# Side-chain replacements in a minibinder against a WAPL domain-containing protein

The binder covered a largely helical surface of a WAPL domain-containing protein from Enterobacterales, where leucines, isoleucine and alanines lay between polar and acidic residues. The 84-residue starting design met this surface mainly through its second helix.

Target sequence: MRDIYHAVVGSSDLLKNLSQEALTDYKNNCGDAASGIVFALTTLGCLSMEACDSDEYSDEECRRDMMGLSSALKHLPRLMQALDQNRENADYELKRRGATK

Starting binder: MSRSRRRRRDRDRDRELEKLYKRFSKNANFSIFVLAIIIVSPPDDDDDDEIPSIISVFEEILDEFSFVDYLIKKLINILEKRKE

All structures and outcomes here came from a prediction model, and real binding may differ. Each mutant was made from, and compared with, the working design, the best found up to that point.

## The end of helix 2 and the face of helix 1

R82M was predicted to be tolerated but was not adopted. Methionine lay against target Ser54 much as arginine had, although the pose shifted. The positive charge at this end of helix 2 therefore seemed dispensable.

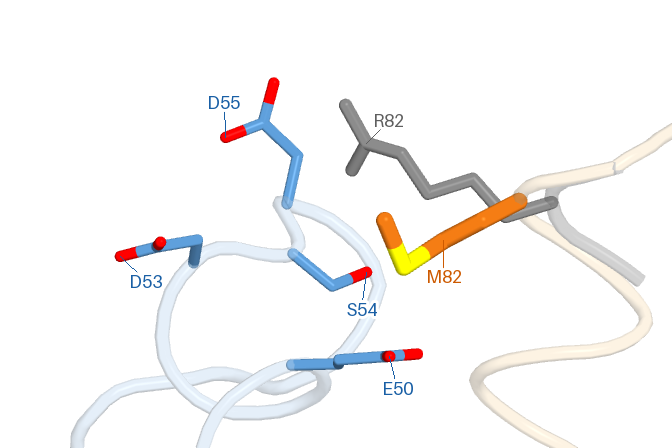
R82M near target Glu50, Asp53, Ser54 and Asp55, with the old side chain gray, the new one orange and target residues blue. Here and below, any dashes link polar atoms that lie close in one sampled model; a bond that most other predictions lack is treated as absent in the text.

The mutant combining L20N, N27G and S31L ranked higher and became the working design. None of the original helix 1 residues at these positions had held a steady contact. Now Asn20 met target Phe39, Gly27 grazed Ala33, and Leu31 reached target Leu79, while binder Arg23 and Phe24 settled against target Gly36. A small residue at 27 and a nonpolar one at 31 may have let the helix lie closer, but the individual contributions could not be separated.

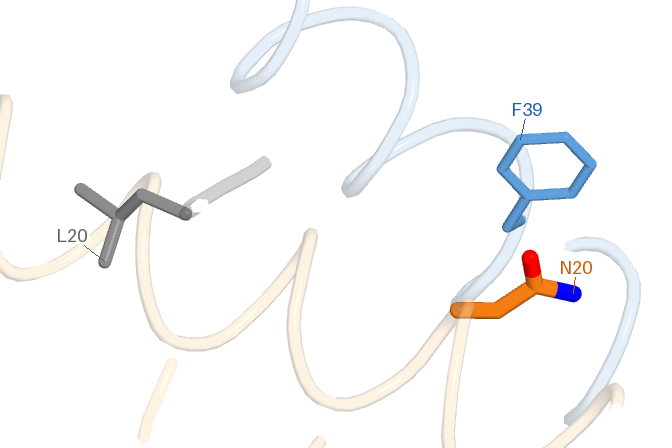
L20N beside target Phe39, with the old binder superimposed on the new pose.

Together, L17H, R23Y and F24S ranked lower. Binder Leu17 had touched target Thr43, and Phe24 had covered Gly36 and Ala40; their polar successors held no steady contact. Tyr23 retained only target Phe39 from arginine's wider reach, and the pose shifted. Loss of nonpolar surface on helix 1 was a plausible cause.

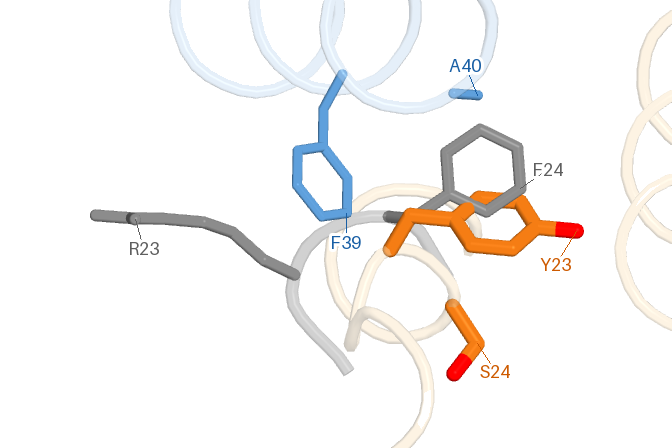
R23Y and F24S with target Phe39 and Ala40, the old binder overlaid on the new pose.

## The nonpolar faces of both helices

G27D, F30M and V68D were predicted to be severely damaging in combination, and no reliable complex was obtained. Binder Gly27 had sat near target Ala33, Phe30 against Tyr26, Asn29 and Cys30, and Val68 against Leu44. Either aspartate could have been costly, since burying a carboxylate strips away its water without supplying a partner.

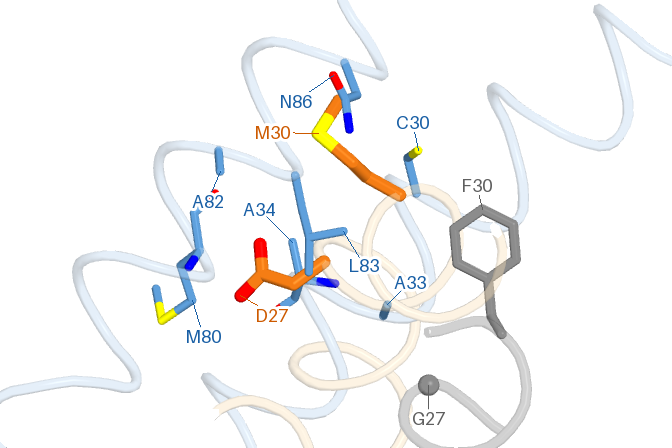
F30M and G27D placed on the earlier design's pose, near target Cys30, Ala33 and Leu83.

A mutant carrying R23L, L31E and I72P also ranked far worse, leaving the binder's placement uncertain. Arg23 had stretched from target Asp32 to Phe39, Leu31 had met target Leu79, and Ile72 had rested on Ala40 and Leu44. Glutamate brought charge to a nonpolar contact, and proline, which lacks a backbone NH, may have disrupted helix 2.

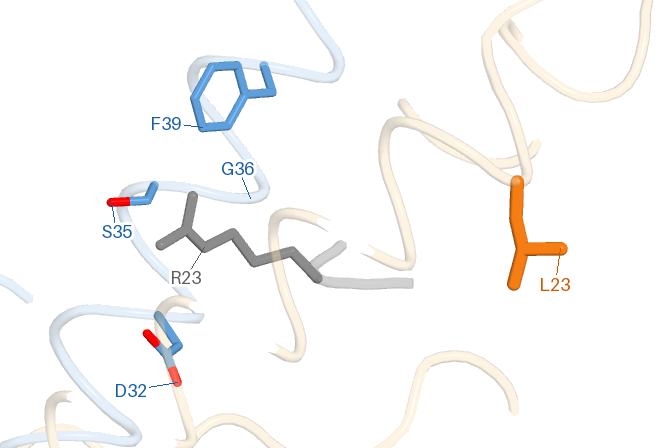
R23L modelled on the earlier pose beside target Asp32, Ser35, Gly36 and Phe39.

S41D left the ranking essentially unchanged, so serine stayed. This residue in the binder's loop had only brushed target Leu14, and aspartate found no lasting partner. The charge was probably accommodated because it could remain in water.

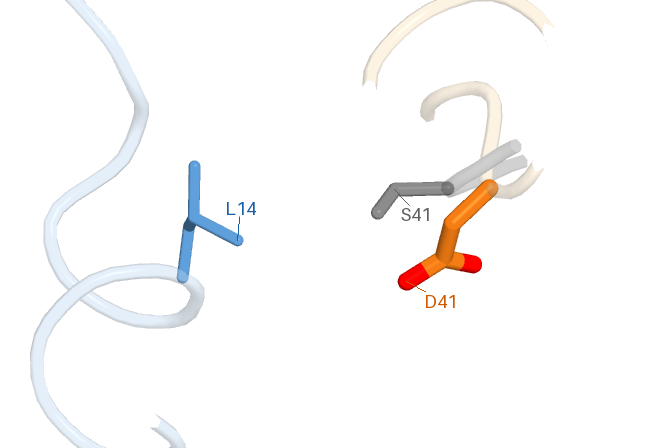
S41D and target Leu14.

The calculation strongly disfavored F24D with L71D and L75I, and could not dock the mutant with confidence. Binder Phe24 had covered target Gly36 and Ala40, Leu71 had lain against Leu44 and Asp65, and Leu75 had contacted Leu47, Ser48 and Tyr57. The aspartates were the likeliest culprits, removing hydrophobic surface and, at 71, risking repulsion from target Asp65.

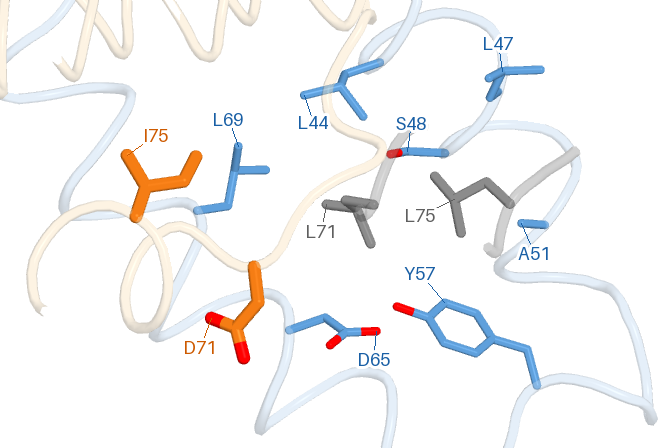
L75I and L71D set on the earlier pose among target Leu44, Leu47, Tyr57 and Asp65.

## Around the target's N terminus and its Asp65 patch

N20D, I37Y and I61F together ranked worse. Asp20 still met target Phe39, but Tyr37 lost isoleucine's faint contact with Leu14. Phe61 kept target Ile4 and Leu79 and added His75 and Leu76, while binder Val57 lost Ala7. The larger ring may have displaced its neighbors; its wider reach did not make this combination better.

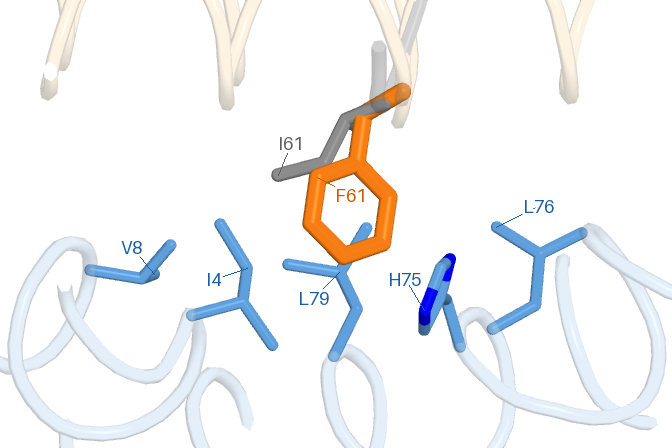
I61F among target Ile4, Val8, His75, Leu76 and Leu79.

Combining I38S, V57E and F58E was predicted to be damaging. Binder Val57 had nestled against target Arg2, Ile4 and Ala7, whereas glutamate only skimmed Arg2 and Ile4. Glu58 gave up phenylalanine's contact with Val8, and Ser38 lost a light touch on Ala7. This mostly nonpolar patch appeared poorly suited to acidic side chains.

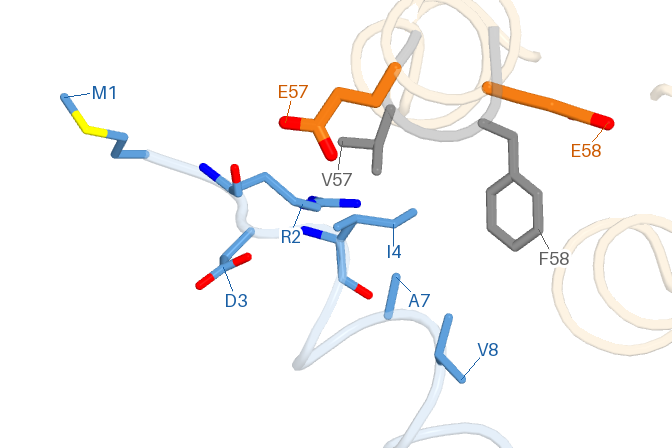
V57E and F58E near target Arg2, Ile4, Ala7 and Val8.

The mutant with I54E, L71F and R82P ranked lower. Glu54 exchanged a slight contact with target Ala7 for a salt bridge to Arg2, and Phe71 added Leu69 to leucine's partners, Leu44 and Asp65. Pro82 lost the salt bridge that arginine made to target Glu50 in the working design. Crowding at 71 or a distorted helix end might have outweighed the gains.

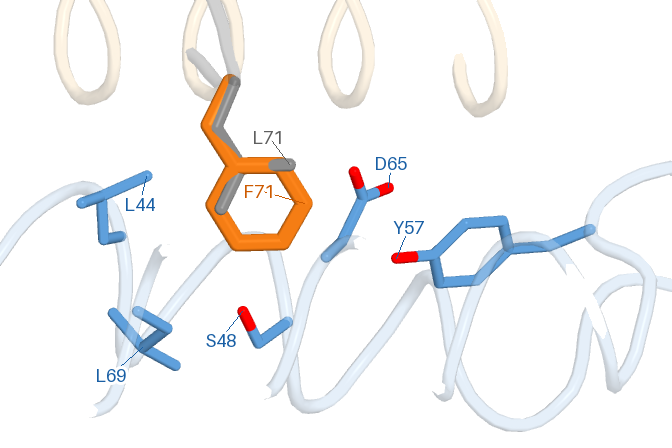
L71F surrounded by target Leu44, Ser48, Tyr57, Asp65 and Leu69.

F67Y made no appreciable difference to the ranking and was set aside. Tyrosine preserved the ring's contacts with target Gly68 and Leu69 and formed a hydrogen bond to the backbone of Asp65. Such a bond may do little more than replace one made to water.

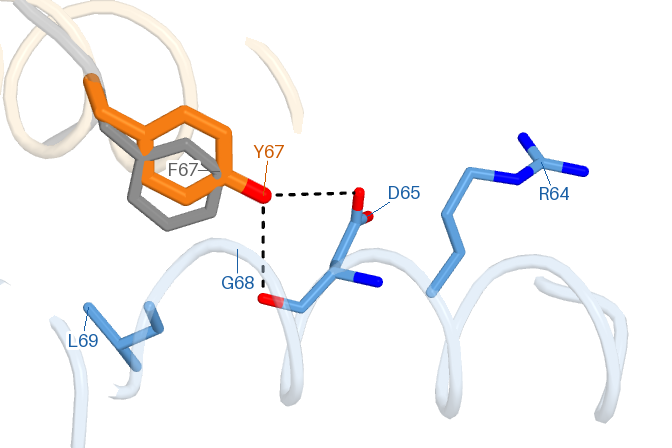
F67Y beside target Arg64, Asp65, Gly68 and Leu69.

Although chemically conservative, S41T, I54V and Y70F were jointly disfavored by the calculation. Thr41 and Phe70 lost marginal contacts with target Leu14 and Asp65, respectively, while Val54 grazed Met1 as well as Ala7. Binder Glu64 also lost its hydrogen bond to the backbone of target Ala72. These small differences did not clearly explain the result.

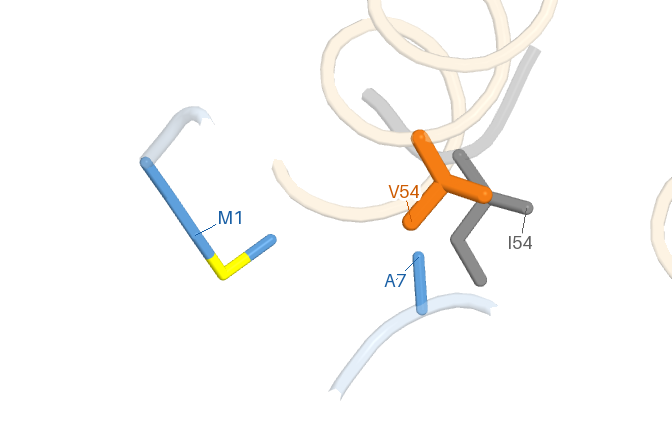
I54V near target Met1 and Ala7.

V57S with I61V and I76V was predicted to be tolerated, and the working design was retained. Ser57 touched the target's N terminus more lightly than valine had. Val61 kept target Ile4 but lost Leu79, and Val76 still met Leu47. New contacts elsewhere, including binder Phe58 with target Ile4, may have compensated for the shorter side chains.

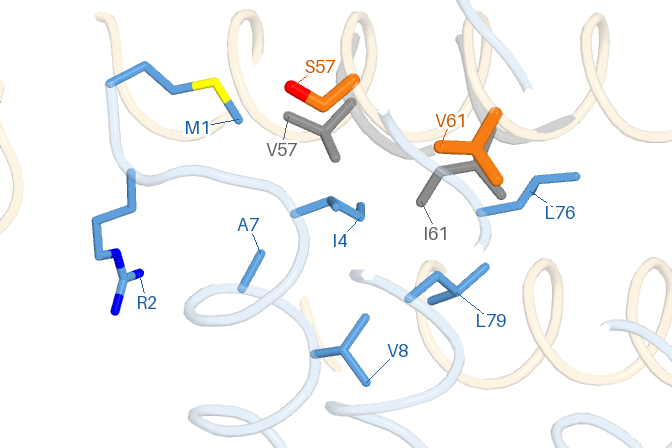
I61V and V57S with target Met1, Ile4, Ala7 and Leu79.

## Helix 1 and the far end of helix 2

L17S, F30Y and V57A ranked worse as a group. Tyr30 kept phenylalanine's contacts with target Tyr26, Asn29 and Cys30, but Ser17 lost Thr43 and Ala57 retained only a glancing contact with Ala7. Because a small residue at 57 had been tolerated in the preceding mutant, suspicion fell more on the loss of Leu17 or the added hydroxyl at 30.

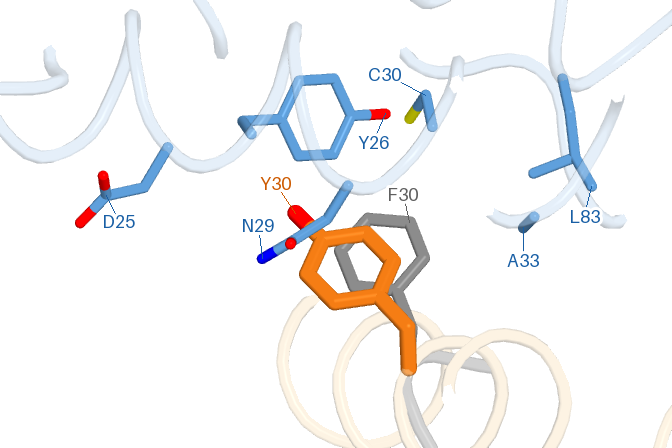
F30Y next to target Tyr26, Asn29, Cys30 and Ala33.

With F30L, L71D and I76S, the mutant ranked far lower and had no dependable docked structure. The original residues had contacted the target at Tyr26, Asn29 and Cys30 (Phe30), Leu44 and Asp65 (Leu71), and Leu47 (Ile76). Both mutants containing L71D fared this way, consistent with a penalty for placing an acid beside target Asp65, although that replacement was never tested alone.

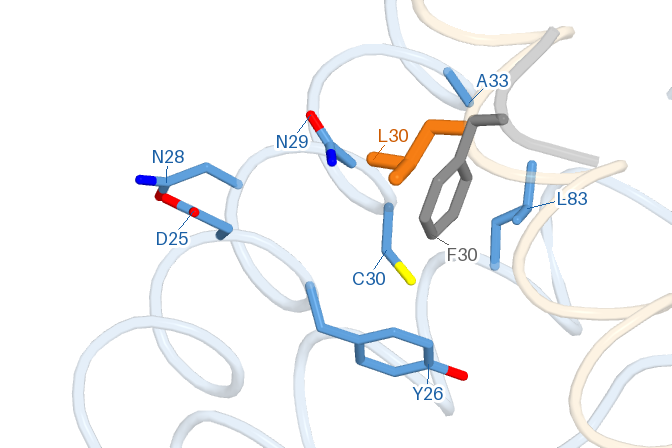
F30L overlaid on the earlier pose near target Tyr26, Asn29 and Cys30.

R82K ranked about level with the working design and was not carried forward. Arginine's salt bridge to target Glu50 gave way to loose contacts between lysine and Glu50, Asp53 and Ser54. As with methionine, the inference was that this peripheral position depended little on arginine.

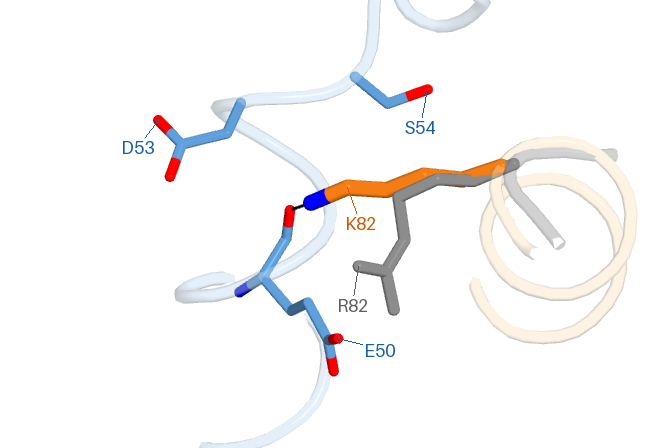
R82K with target Glu50, Asp53 and Ser54.

The calculation was likewise indifferent to L79Q, and leucine remained. Binder Leu79 had lain against target Leu47, Glu50 and Ala51. Glutamine kept only Glu50 but formed a hydrogen bond with it, perhaps an even trade where nonpolar surface met an acidic rim.

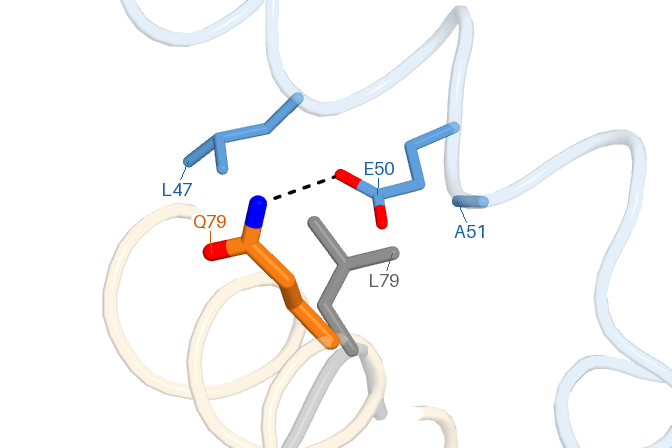
L79Q beside target Leu47, Glu50 and Ala51.

## The contacts near target His75 and Asn29

R23L, E64A and L71F were predicted to be damaging together. Ala64 stayed against target Ala72 and Leu76 but lost glutamate's hydrogen bonds to Ser71, His75 and the Ala72 backbone. Leu23 kept Asp32 and Phe39 while losing Ser35 and Gly36, and Phe71 again added Leu69. The missing hydrogen bonds offered a reasonable explanation, though both accompanying replacements had also appeared in other lower-ranked mutants.

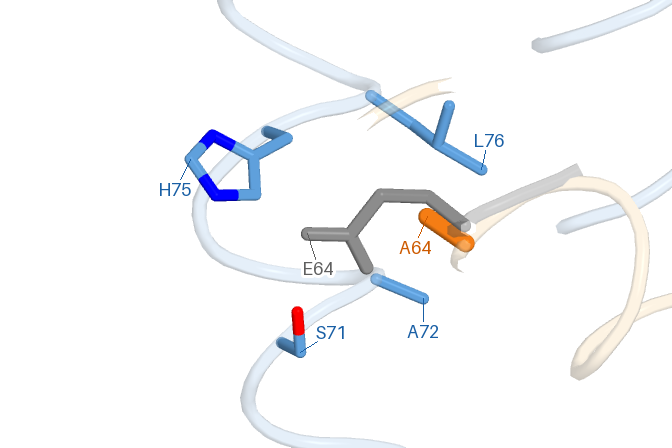
E64A with target Ser71, Ala72, His75 and Leu76.

F30A was predicted to be advantageous and became the working design. Phenylalanine had leaned on target Tyr26, Asn29 and Cys30; alanine instead sat against Asn29, Asp32 and Ala33. Along helix 1, Arg13 gained a salt bridge to target Glu50, Leu17 reached Leu47 and Leu31 met Ala33, although Arg23 and Phe24 left Gly36. Removing the ring probably let the helix seat more comfortably. The methionine, tyrosine and leucine tried here were all bulkier and came with other replacements.

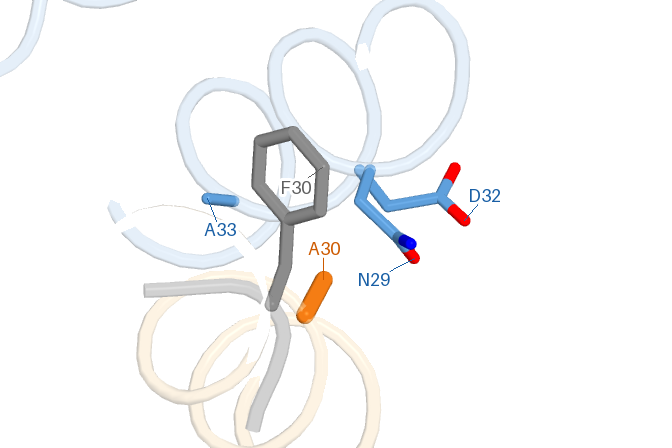
F30A against target Asn29, Asp32 and Ala33, with the old binder superimposed on the new pose.

## What the target surface favors

The best design overall carried L20N, N27G, F30A and S31L, all in helix 1. It ranked far better than the starting design, and its interface was predicted with confidence.

Final binder: MSRSRRRRRDRDRDRELEKNYKRFSKGANALIFVLAIIIVSPPDDDDDDEIPSIISVFEEILDEFSFVDYLIKKLINILEKRKE

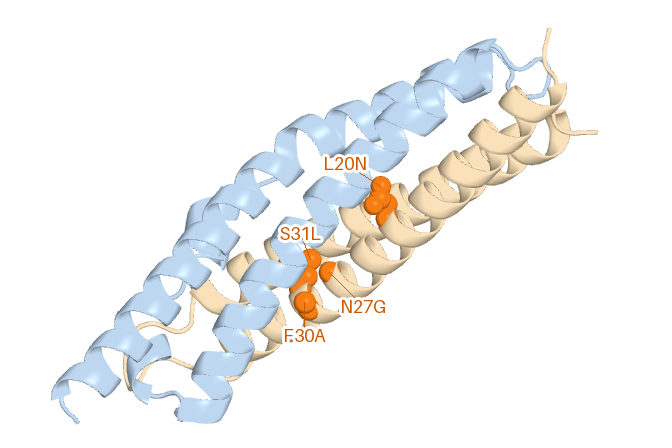
The final complex, with the target pale blue, the binder pale orange and side chains that differ from the start as orange spheres.

The predictions favored engaging this target with both helices. On binder helix 1, they favored small residues near target Ala33, namely Ala30 and Gly27, with Leu31 reaching target Leu79 and Leu83. Asn20 lay against Phe39, while nonpolar Leu17 and Phe24 covered Leu47 and Ala40. Only the alanine's benefit was shown in isolation.

On binder helix 2, the favored designs kept aliphatic Val68, Leu71, Ile72 and Leu75 over target Leu44 and Leu47, and Phe58 and Phe65 on the neighboring nonpolar surface. Glu64 supplied hydrogen bonds to target Ser71 and His75, and Lys74 paired with Glu61 and Asp65. Binder positions 41, 79 and 82 accepted polar alternatives, and 67 accepted tyrosine, without predicted gain.

The calculation disfavored combinations that put acids on the binder's contact face, especially at 24, 27, 31, 68 and 71, proline in helix 2, or phenylalanine at 61 or 71. Close fit appeared to matter more than side-chain size or added contacts.